# Fitting a nanobody to a plasmid stabilization protein

How does a binder grip a surface that mixes very small side chains with negative charges? This site on a plasmid stabilization protein from Pseudomonadota is mostly helical and rich in alanine, glutamate and aspartate. Alanine offers only a methyl group to pack against, while the acids are costly to bury without a partner.

Target sequence: MRLLRIHAAAAEEAAEAAAWYEKERPGLGADFEHAVDAALDLLEQEVVPLTSMPGVAGARGVKRLMLRRFPYAVIVRERDTEIFVIAFAH

Starting nanobody: QVQLQESGGGLVQPGGSLRLSCAASGRAFSLSRMGWFRQAPGKGREFVASISVDGSSTDYTDSVKGRFTISRDNAKNTMYLQMNNLKPEDTATYYCARGYGNVATRSAEEYHHWGQGTQVTVSS

Computed backbone of the complex, before any changes:
């Protein structure tokens, strides 16, 4: 397992996305949070290979993991003992 | 499923202080706005305080400004309400609440999960 940390801006993005989905349909915000939670579990457990971002971000070691069901990526910077979630990108 | 548990309530004399805590299960706490509401006997539930996801934005009902402080520790999945200079009018059951979204809000409908409540009684 790795120490998982979430930047404030990323947490805000996820919170706003969940709110947006809940307004679209009651219960959909919870579904989004479950998808986020599942992705964060995979990142913490080191059980899935991550895809490098294209371009300069990828060259700087920024990687992504797509959420299930939702068109969002979890954007991370990966270290040996830590993983930083820096964005939830649409 | 996110579960919320309040603690720290009790009986206190006017002018006294209490600190309420709200512990949340799971990571969803650090991704949510949080708030405190209260309900006195014979009254509806009223907004007390709210705090944004990262704690940078707070809001308070007028009757508690300057006396109550909301805070959160996202590493511990815990929110707090420090209540100073307590008055008999503060007597109520206090509920923590969690809502989807970032920005602090007074609207109860923007909160989607609720705790069981903790009693605060301010009496001589």
């Amino acid at each position: 397992m790795r120490l998982l940390r979430i930047h404030a801006a990323a947490a805000e993005e996820a919170a706003e996305a969940a709110a947006w989905y809940e307004k679209e349909r009651p219960g959909l915000g919870a579904d989004f949070e479950h998808a986020v939670d599942a992705a964060l579990d995979l990142l913490e457990q080191e059980v899935v290979p991550l895809t490098s971002m294209p371009g300069v971000a990828g060259a700087r070691g920024v990687k992504r993991l797509m959420l299930r069901r939702f068109p969002y990526a979890v954007i991370v910077r990966e270290r040996d003992t830590e993983i930083f979630v820096i964005a939830f990108a649409h | 499923q996110v579960q919320l548990q309040e603690s720290g309530g009790g009986l206190v004399q006017p002018g006294g202080s209490l600190r309420l805590s709200c512990a949340a299960s799971g990571r969803a706490f650090s991704l949510s706005r949080m708030g405190w509401f209260r309900q006195a006997p014979g009254k509806g539930r009223e907004f007390v305080a709210s705090i944004s996801v990262d704690g940078s934005s707070t809001d308070y009902t007028d009757s508690v400004k300057g006396r109550f402080t909301i805070s959160r520790d996202n590493a511990k999945n815990t929110m707090y309400l420090q209540m100073n200079n307590l008055k008999p009018e503060d007597t109520a059951t206090y509920y923590c609440a969690r809502g989807y979204g970032n920005v602090a809000t007074r609207s109860a409908e923007e909160y989607h999960h609720w705790g069981q409540g903790t009693q605060v009684t301010v009496s001589s």

Residues are numbered sequentially along each chain, without an antibody numbering scheme. All structures and binding effects here are computed and would need checking by experiment. Each step alters the parent sequence, the best design so far.

## Step 1: Tyr100Phe/Gly101Ser

Problem: What does Tyr100Phe/Gly101Ser do in the nanobody's CDR3 loop?

Solution: It is predicted to be very damaging. In the parent, Tyr100 lies against target Ala18, Ala19, Glu22, Gly29, Ala30 and Glu33 and hydrogen-bonds to the Ala30 backbone, while Gly101 makes a backbone hydrogen bond with target Ala15. The variant has no reliable pose. Losing the hydroxyl or crowding the glycine's position could be responsible.

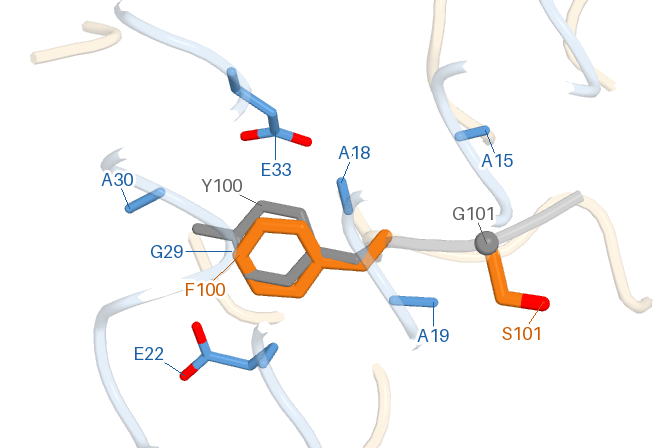
Tyr100Phe/Gly101Ser near target Ala15, Glu22 and Ala30, with old side chains gray, new ones orange and target residues blue. Here and below, any dashes link polar atoms that lie close in one sampled model; some don't hold up in repeat predictions, and the text doesn't count them.

## Step 2: Tyr100Trp/Asn102Thr

Problem: How does CDR3 respond to Tyr100Trp/Asn102Thr?

Solution: The modelled interaction gets weaker, and the placement becomes uncertain. Tryptophan is bulkier than tyrosine and lacks its hydroxyl, while threonine replaces an asparagine that rests on target Glu12 and Glu16. Either might disturb the fit.

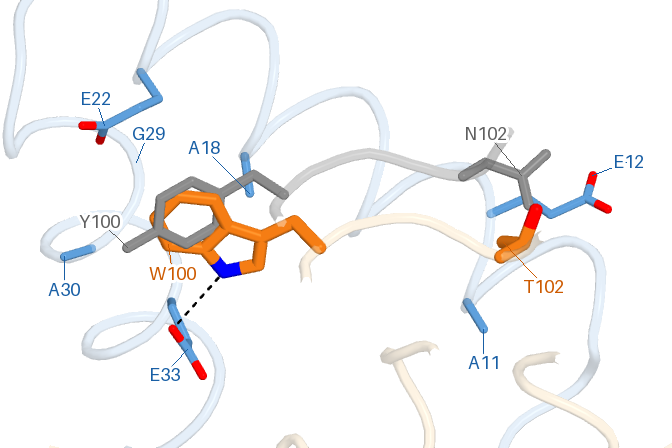
Tyr100Trp/Asn102Thr with target Glu12, Ala18, Glu22 and Glu33.

## Step 3: Ala28Tyr/Gly101Pro

Problem: What follows from Ala28Tyr/Gly101Pro, in CDR1 and CDR3?

Solution: The pair is predicted to impair binding severely. The binder's Ala28 only grazes target Glu33, and no dependable pose shows where a tyrosine would go. Proline restricts the backbone and has no amide hydrogen, so it may disrupt the pairing with target Ala15.

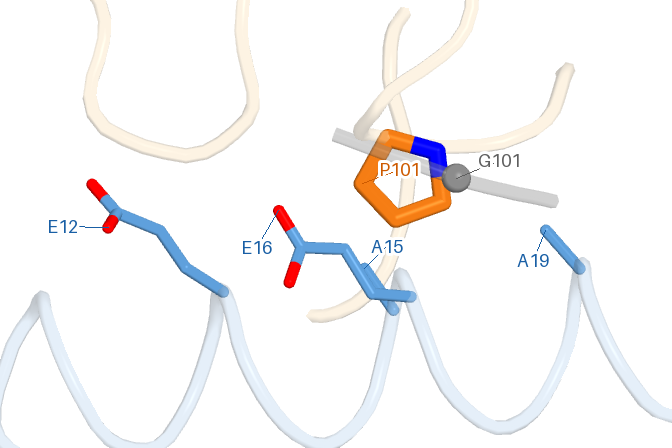
Gly101Pro overlaid on the parent pose, near target Ala15, Glu16 and Ala19.

## Step 4: Ala28Tyr/His112Lys

Problem: How does the same tyrosine fare in Ala28Tyr/His112Lys?

Solution: The modelled interaction becomes much weaker. His112, in CDR3, only brushes target Glu22, so neither original residue has much contact to lose, yet the variant finds no convincing pose. The tyrosine shared with step 3 may be too large, though it is never tested alone.

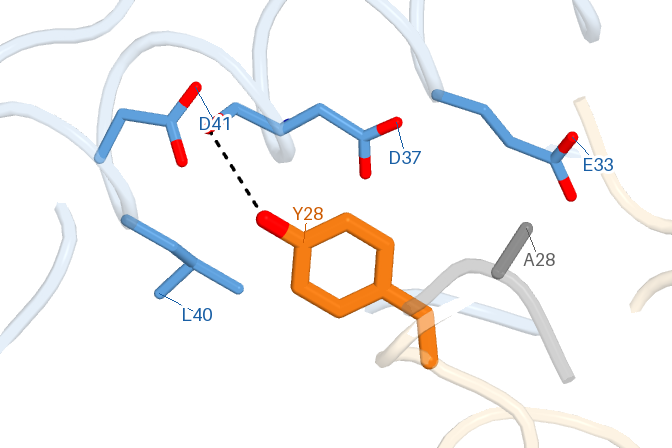
Ala28Tyr beside target Glu33, Asp37, Leu40 and Asp41.

## Step 5: Val53Leu/Tyr100Lys

Problem: What is the effect of Val53Leu/Tyr100Lys, in CDR2 and CDR3?

Solution: It is predicted to be highly damaging. Leucine lengthens a side chain already touching target Ala11. Lysine complements the nearby acids in charge, but cannot reproduce a flat ring lying across alanines. Without a trustworthy pose, both explanations are tentative.

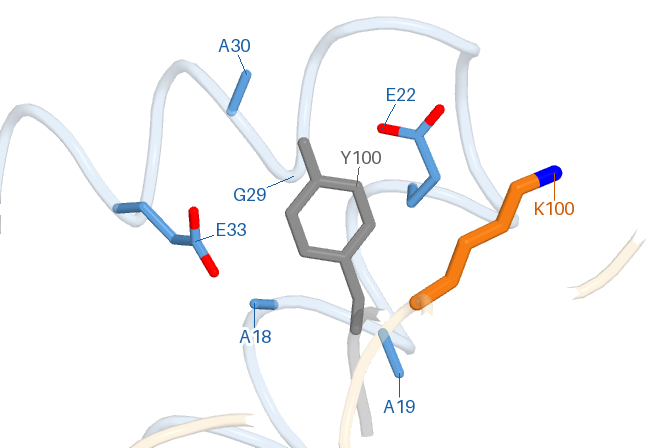
Tyr100Lys overlaid on the parent pose, near target Ala18, Glu22 and Glu33.

## Step 6: Leu31Phe

Problem: What does Leu31Phe change in CDR1?

Solution: This substitution is predicted to improve binding. Leucine touches target Ala11 and Ala14. Phenylalanine keeps both and also reaches Ile6, Val36 and Leu40, apparently filling more of the nonpolar space between the target's helices. Phe31 enters the parent sequence.

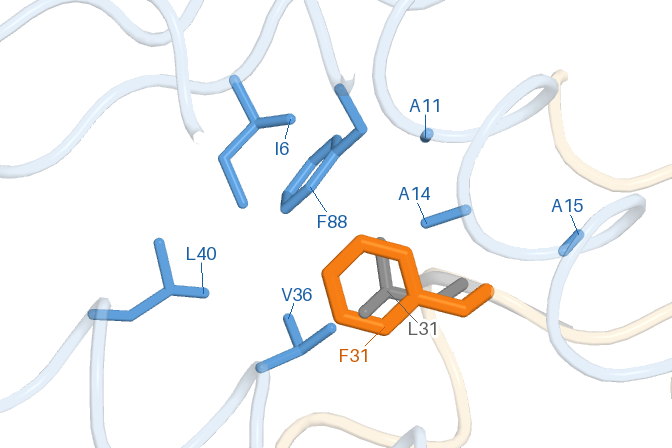
Leu31Phe among target Ile6, Ala11, Ala14, Val36 and Leu40.

## Step 7: Asp54Val/His112Arg

Problem: How does Asp54Val/His112Arg, in CDR2 and CDR3, affect the interface?

Solution: It is predicted to impair binding. Valine removes a negative charge near target Glu12 and packs against Ala8 and Glu12, while Arg112 forms a salt bridge with target Glu22. Both look helpful, so the contacts do not explain the result.

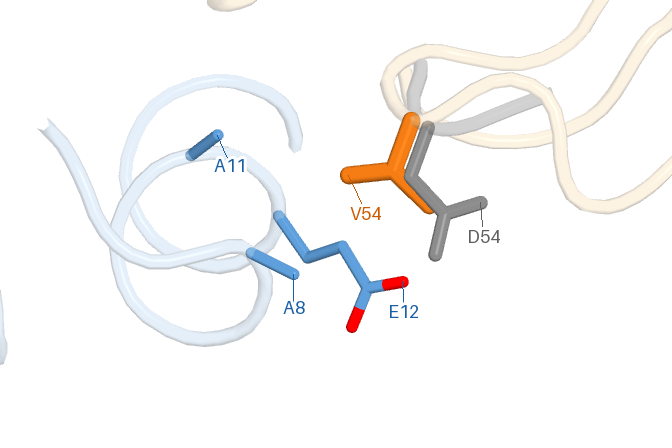
Asp54Val near target Ala8, Ala11 and Glu12.

## Step 8: Arg27Lys/Phe31His

Problem: What happens to CDR1 with Arg27Lys/Phe31His?

Solution: The modelled interaction weakens sharply, leaving no credible pose. Arg27 forms salt bridges with target Asp37, Asp41 and Glu44 and packs on Leu40. Lysine keeps the charge but may not bridge so many partners, and histidine brings polarity to the nonpolar patch under Phe31.

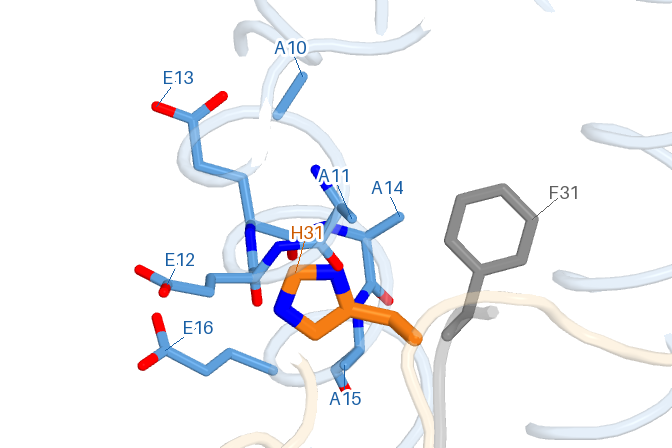
Phe31His overlaid on the parent pose, near target Ala11, Ala14 and Ala15.

## Step 9: Ser30Arg

Problem: What comes of Ser30Arg in CDR1?

Solution: It is predicted to be advantageous. Serine makes only glancing contact with target Ala11, whereas arginine hydrogen-bonds to the backbone of target Ile6, and the binder's Phe31 now meets target Phe88. A long, positive donor plausibly suits the edge of this acidic site. Arg30 is carried forward.

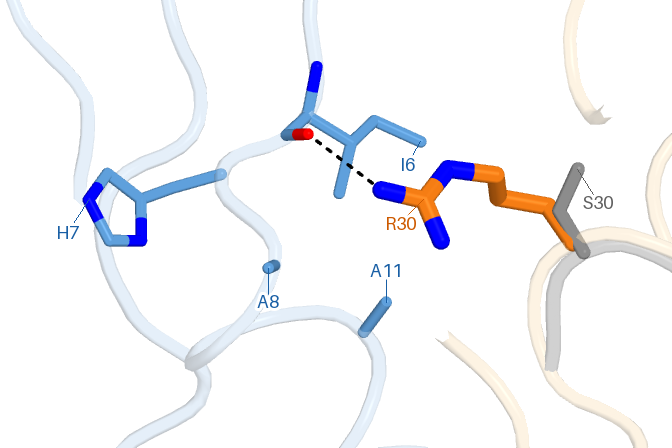
Ser30Arg beside target Ile6, His7, Ala8 and Ala11.

## Step 10: Phe31Asp/Gly101Arg

Problem: How does the nanobody respond to Phe31Asp/Gly101Arg?

Solution: The predicted damage is large, and no pose is well supported. Aspartate puts a charge where phenylalanine sits among nonpolar target residues, probably a costly exchange. Arginine adds bulk where the binder's backbone approaches target Ala15.

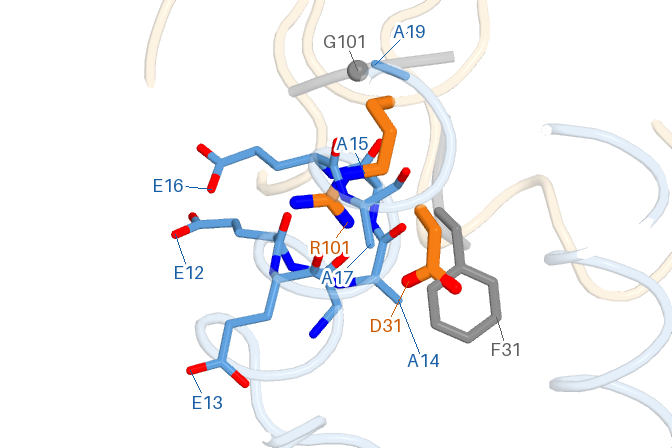
Phe31Asp/Gly101Arg overlaid on the parent pose, along target Ala11 to Ala17.

## Step 11: Gly101Val/His112Leu

Problem: What does Gly101Val/His112Leu do within CDR3?

Solution: It is predicted to impair binding greatly, with no settled pose. Leucine replaces a histidine that scarcely meets the target, so suspicion falls on branched valine crowding target Ala15. That fits the serine, proline and arginine variants, although each also carries a second substitution.

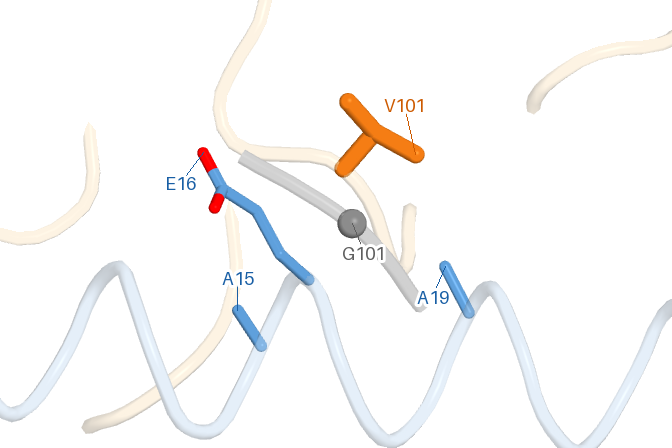
Gly101Val near target Ala15, Glu16 and Ala19.

## Step 12: Phe31Ile

Problem: What is the effect of Phe31Ile alone?

Solution: The modelled interaction gets far weaker. Isoleucine retains target Ala14 and Val36 but gives up Ile6, Ala11, Ala15, Leu40 and Phe88. Nearby, Arg30 loses its hydrogen bond to target Ile6, and Arg27 loses its salt bridge with target Asp37. Small gains, such as binder Ala28 packing on target Glu33, apparently cannot compensate.

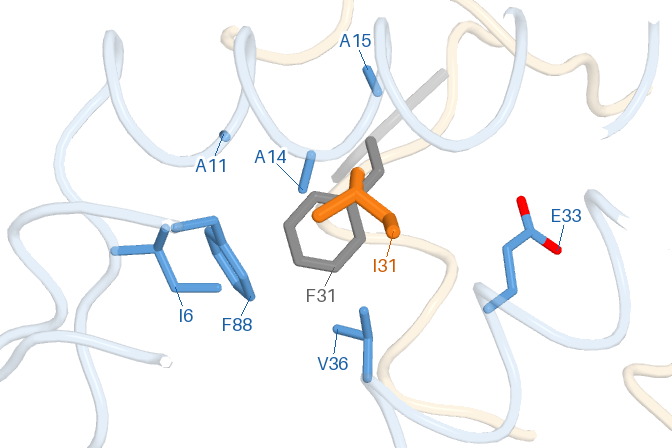
Phe31Ile among target Ile6, Ala14, Val36 and Phe88.

## Step 13: Tyr100Ile

Problem: How does CDR3 fare with Tyr100Ile?

Solution: This single substitution is predicted to be severely damaging, and the pose becomes unreliable. Isoleucine has neither the ring that spans target Ala18 to Glu33 nor a hydroxyl for the Ala30 backbone. Hydrophobicity alone seems insufficient here.

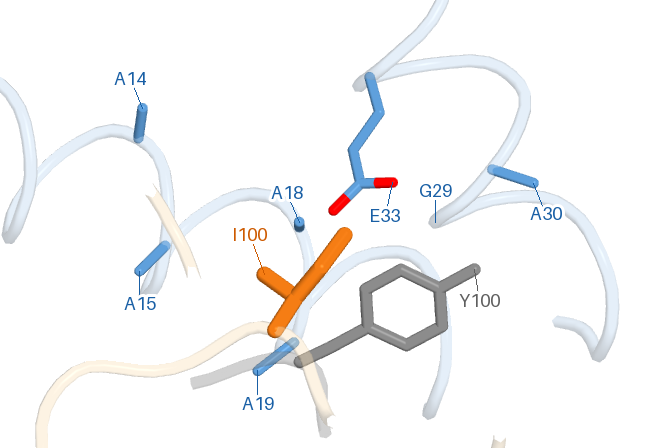
Tyr100Ile overlaid on the parent pose, near target Ala18, Gly29, Ala30 and Glu33.

## Step 14: Arg30Leu/Phe31Leu

Problem: What follows from Arg30Leu/Phe31Leu in CDR1?

Solution: The modelled interaction is much weaker. Leu30 cannot make arginine's hydrogen bond and only skims target Ile6 and Ala11. Leu31 reaches target Ala11, Ala14 and Val36, a smaller patch than the ring covers. Both losses probably contribute.

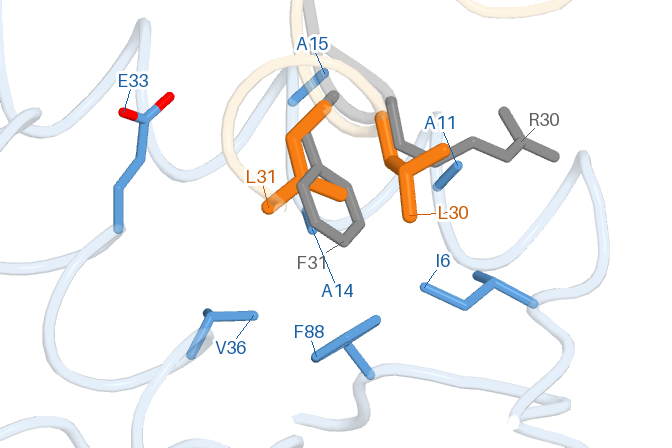
Arg30Leu/Phe31Leu near target Ile6, Ala11, Ala14 and Val36.

## Step 15: Gly26Thr/Phe31Ile

Problem: What happens when CDR1 receives Gly26Thr/Phe31Ile?

Solution: The pair is predicted to improve binding. Gly26 has no steady contact, but threonine hydrogen-bonds to target Asp37. Ile31 again touches just target Ala14 and Val36. Arg27 keeps its Asp37 salt bridge and adds packing on target Asp41 and Glu44, while Arg30 loses its hydrogen bond to target Ile6.

Only Thr26 distinguishes this variant from step 12, so it accounts for the reversal, perhaps by steadying the loop on the acidic helix. Both substitutions join the parent sequence.

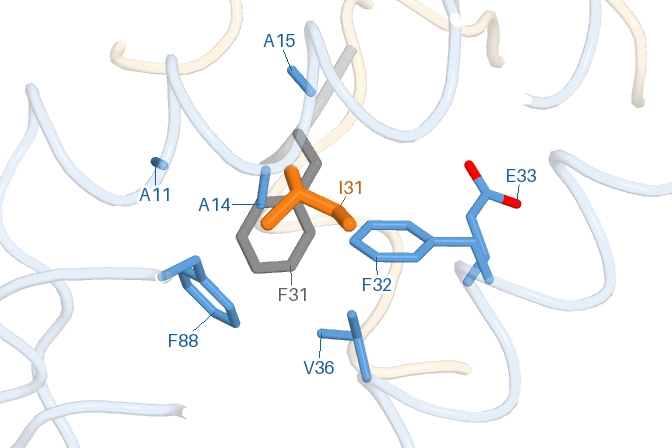
Phe31Ile near target Ala14, Glu33, Val36 and Phe88.

## Step 16: Arg30Pro/Tyr100Val

Problem: How does Arg30Pro/Tyr100Val affect the two loops?

Solution: It is predicted to be strongly damaging. In this parent, Arg30 hydrogen-bonds to the backbone of target Leu4, pairs with Glu44 and packs on Ile6. Proline keeps only the packing. Valine preserves most of Tyr100's neighbors but loses target Ala19 and the hydrogen bond to Ala30. The Gly101 bond to target Ala15 and the Arg27 bridge to target Asp37 also vanish, suggesting that both loops loosen.

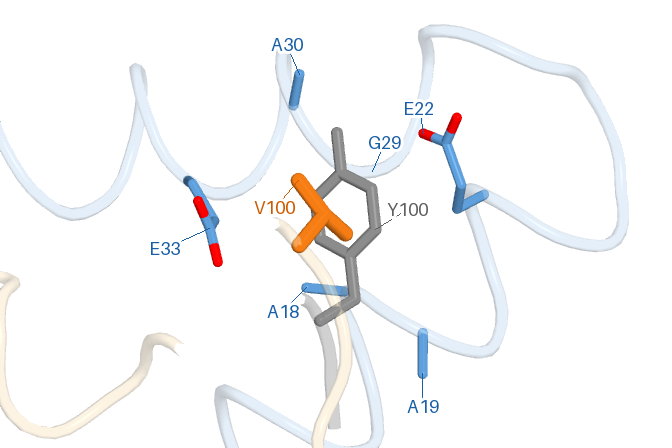
Tyr100Val near target Ala18, Glu22, Ala30 and Glu33.

## Step 17: Ile31Tyr/Tyr100Arg

Problem: What results from Ile31Tyr/Tyr100Arg?

Solution: The modelled interaction weakens greatly. Tyr31 broadens the packing and hydrogen-bonds to the backbone of target Glu33, and Arg100 forms a salt bridge with that glutamate. However, position 100 loses target Gly29 and Ala30, and Arg27 loses its backbone hydrogen bond to target Asp37 and some packing. The new contacts seem a poor trade for the old.

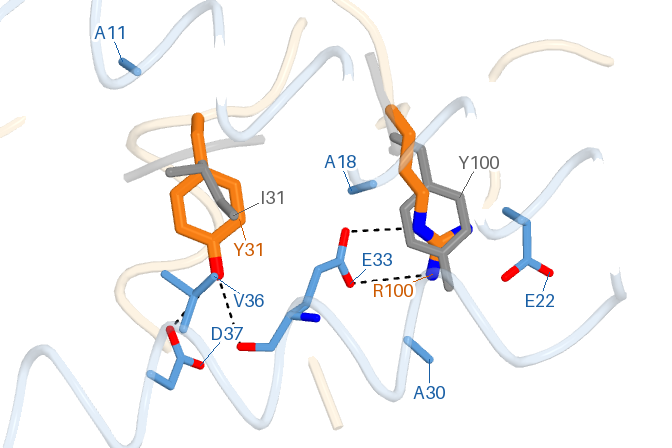
Ile31Tyr/Tyr100Arg near target Ala11, Glu22, Glu33 and Val36.

## Step 18: Arg98Lys/Gly99Gln

Problem: What does Arg98Lys/Gly99Gln do in CDR3?

Solution: It is predicted to be advantageous. Lysine preserves the salt bridge with target Glu33, which Gln99 touches lightly. Elsewhere, Asn102 gains a hydrogen bond to target Glu12 and Asp54 no longer sits close to that like charge, though Arg30 loses its bond to target Leu4. A subtle repositioning may explain the gain, but neither substitution can be credited alone. Both are kept.

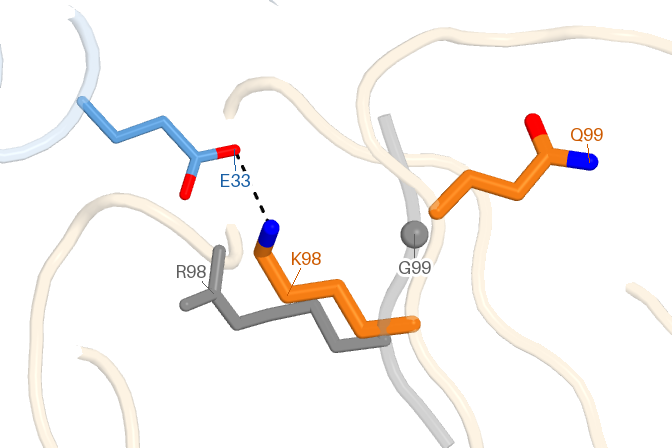
Arg98Lys/Gly99Gln beside target Glu33.

## The resulting design

The best design carries Gly26Thr/Ser30Arg/Leu31Ile/Arg98Lys/Gly99Gln. It is predicted to bind far better than the starting nanobody, with a confidently modelled interface.

Final sequence: QVQLQESGGGLVQPGGSLRLSCAASTRAFRISRMGWFRQAPGKGREFVASISVDGSSTDYTDSVKGRFTISRDNAKNTMYLQMNNLKPEDTATYYCAKQYGNVATRSAEEYHHWGQGTQVTVSS

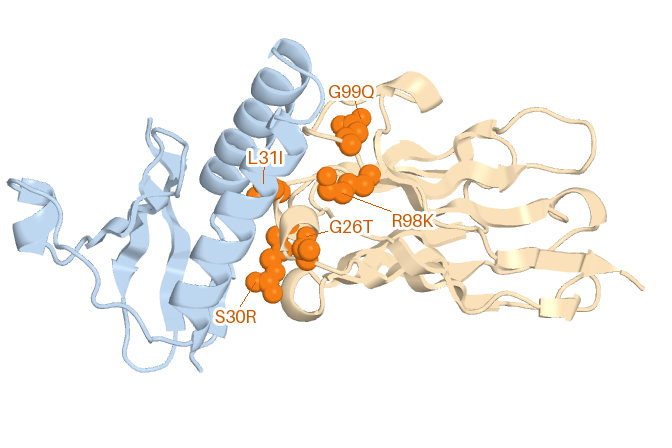
The whole final complex, with the target pale blue, the binder pale orange and side chains that differ from the start as orange spheres.

## What this target wants

The predictions favor positive and hydrogen-bonding groups along the target's acidic helix: Arg27 facing Asp37, Asp41 and Glu44, Thr26 beside Asp37, Arg30 reaching Glu44 and Ile6, and lysine or arginine at 98 facing Glu33.

Binder position 31 is best served by a nonpolar side chain against target Ala14 and Val36. Phenylalanine beats leucine, while isoleucine comes out ahead only alongside Thr26. Small residues complete the edge, with binder Val53 on target Ala11 and Asn102 on target Glu12.

In CDR3, the predictions favor keeping Tyr100 across the target's Ala18, Gly29 and Ala30 patch, with glycine at 101. Every variant replacing either fares worse, although only Tyr100Ile is tested alone. More tentatively, they discourage bulk at 28, histidine or aspartate at 31, and adding salt bridges on the strength of charge alone.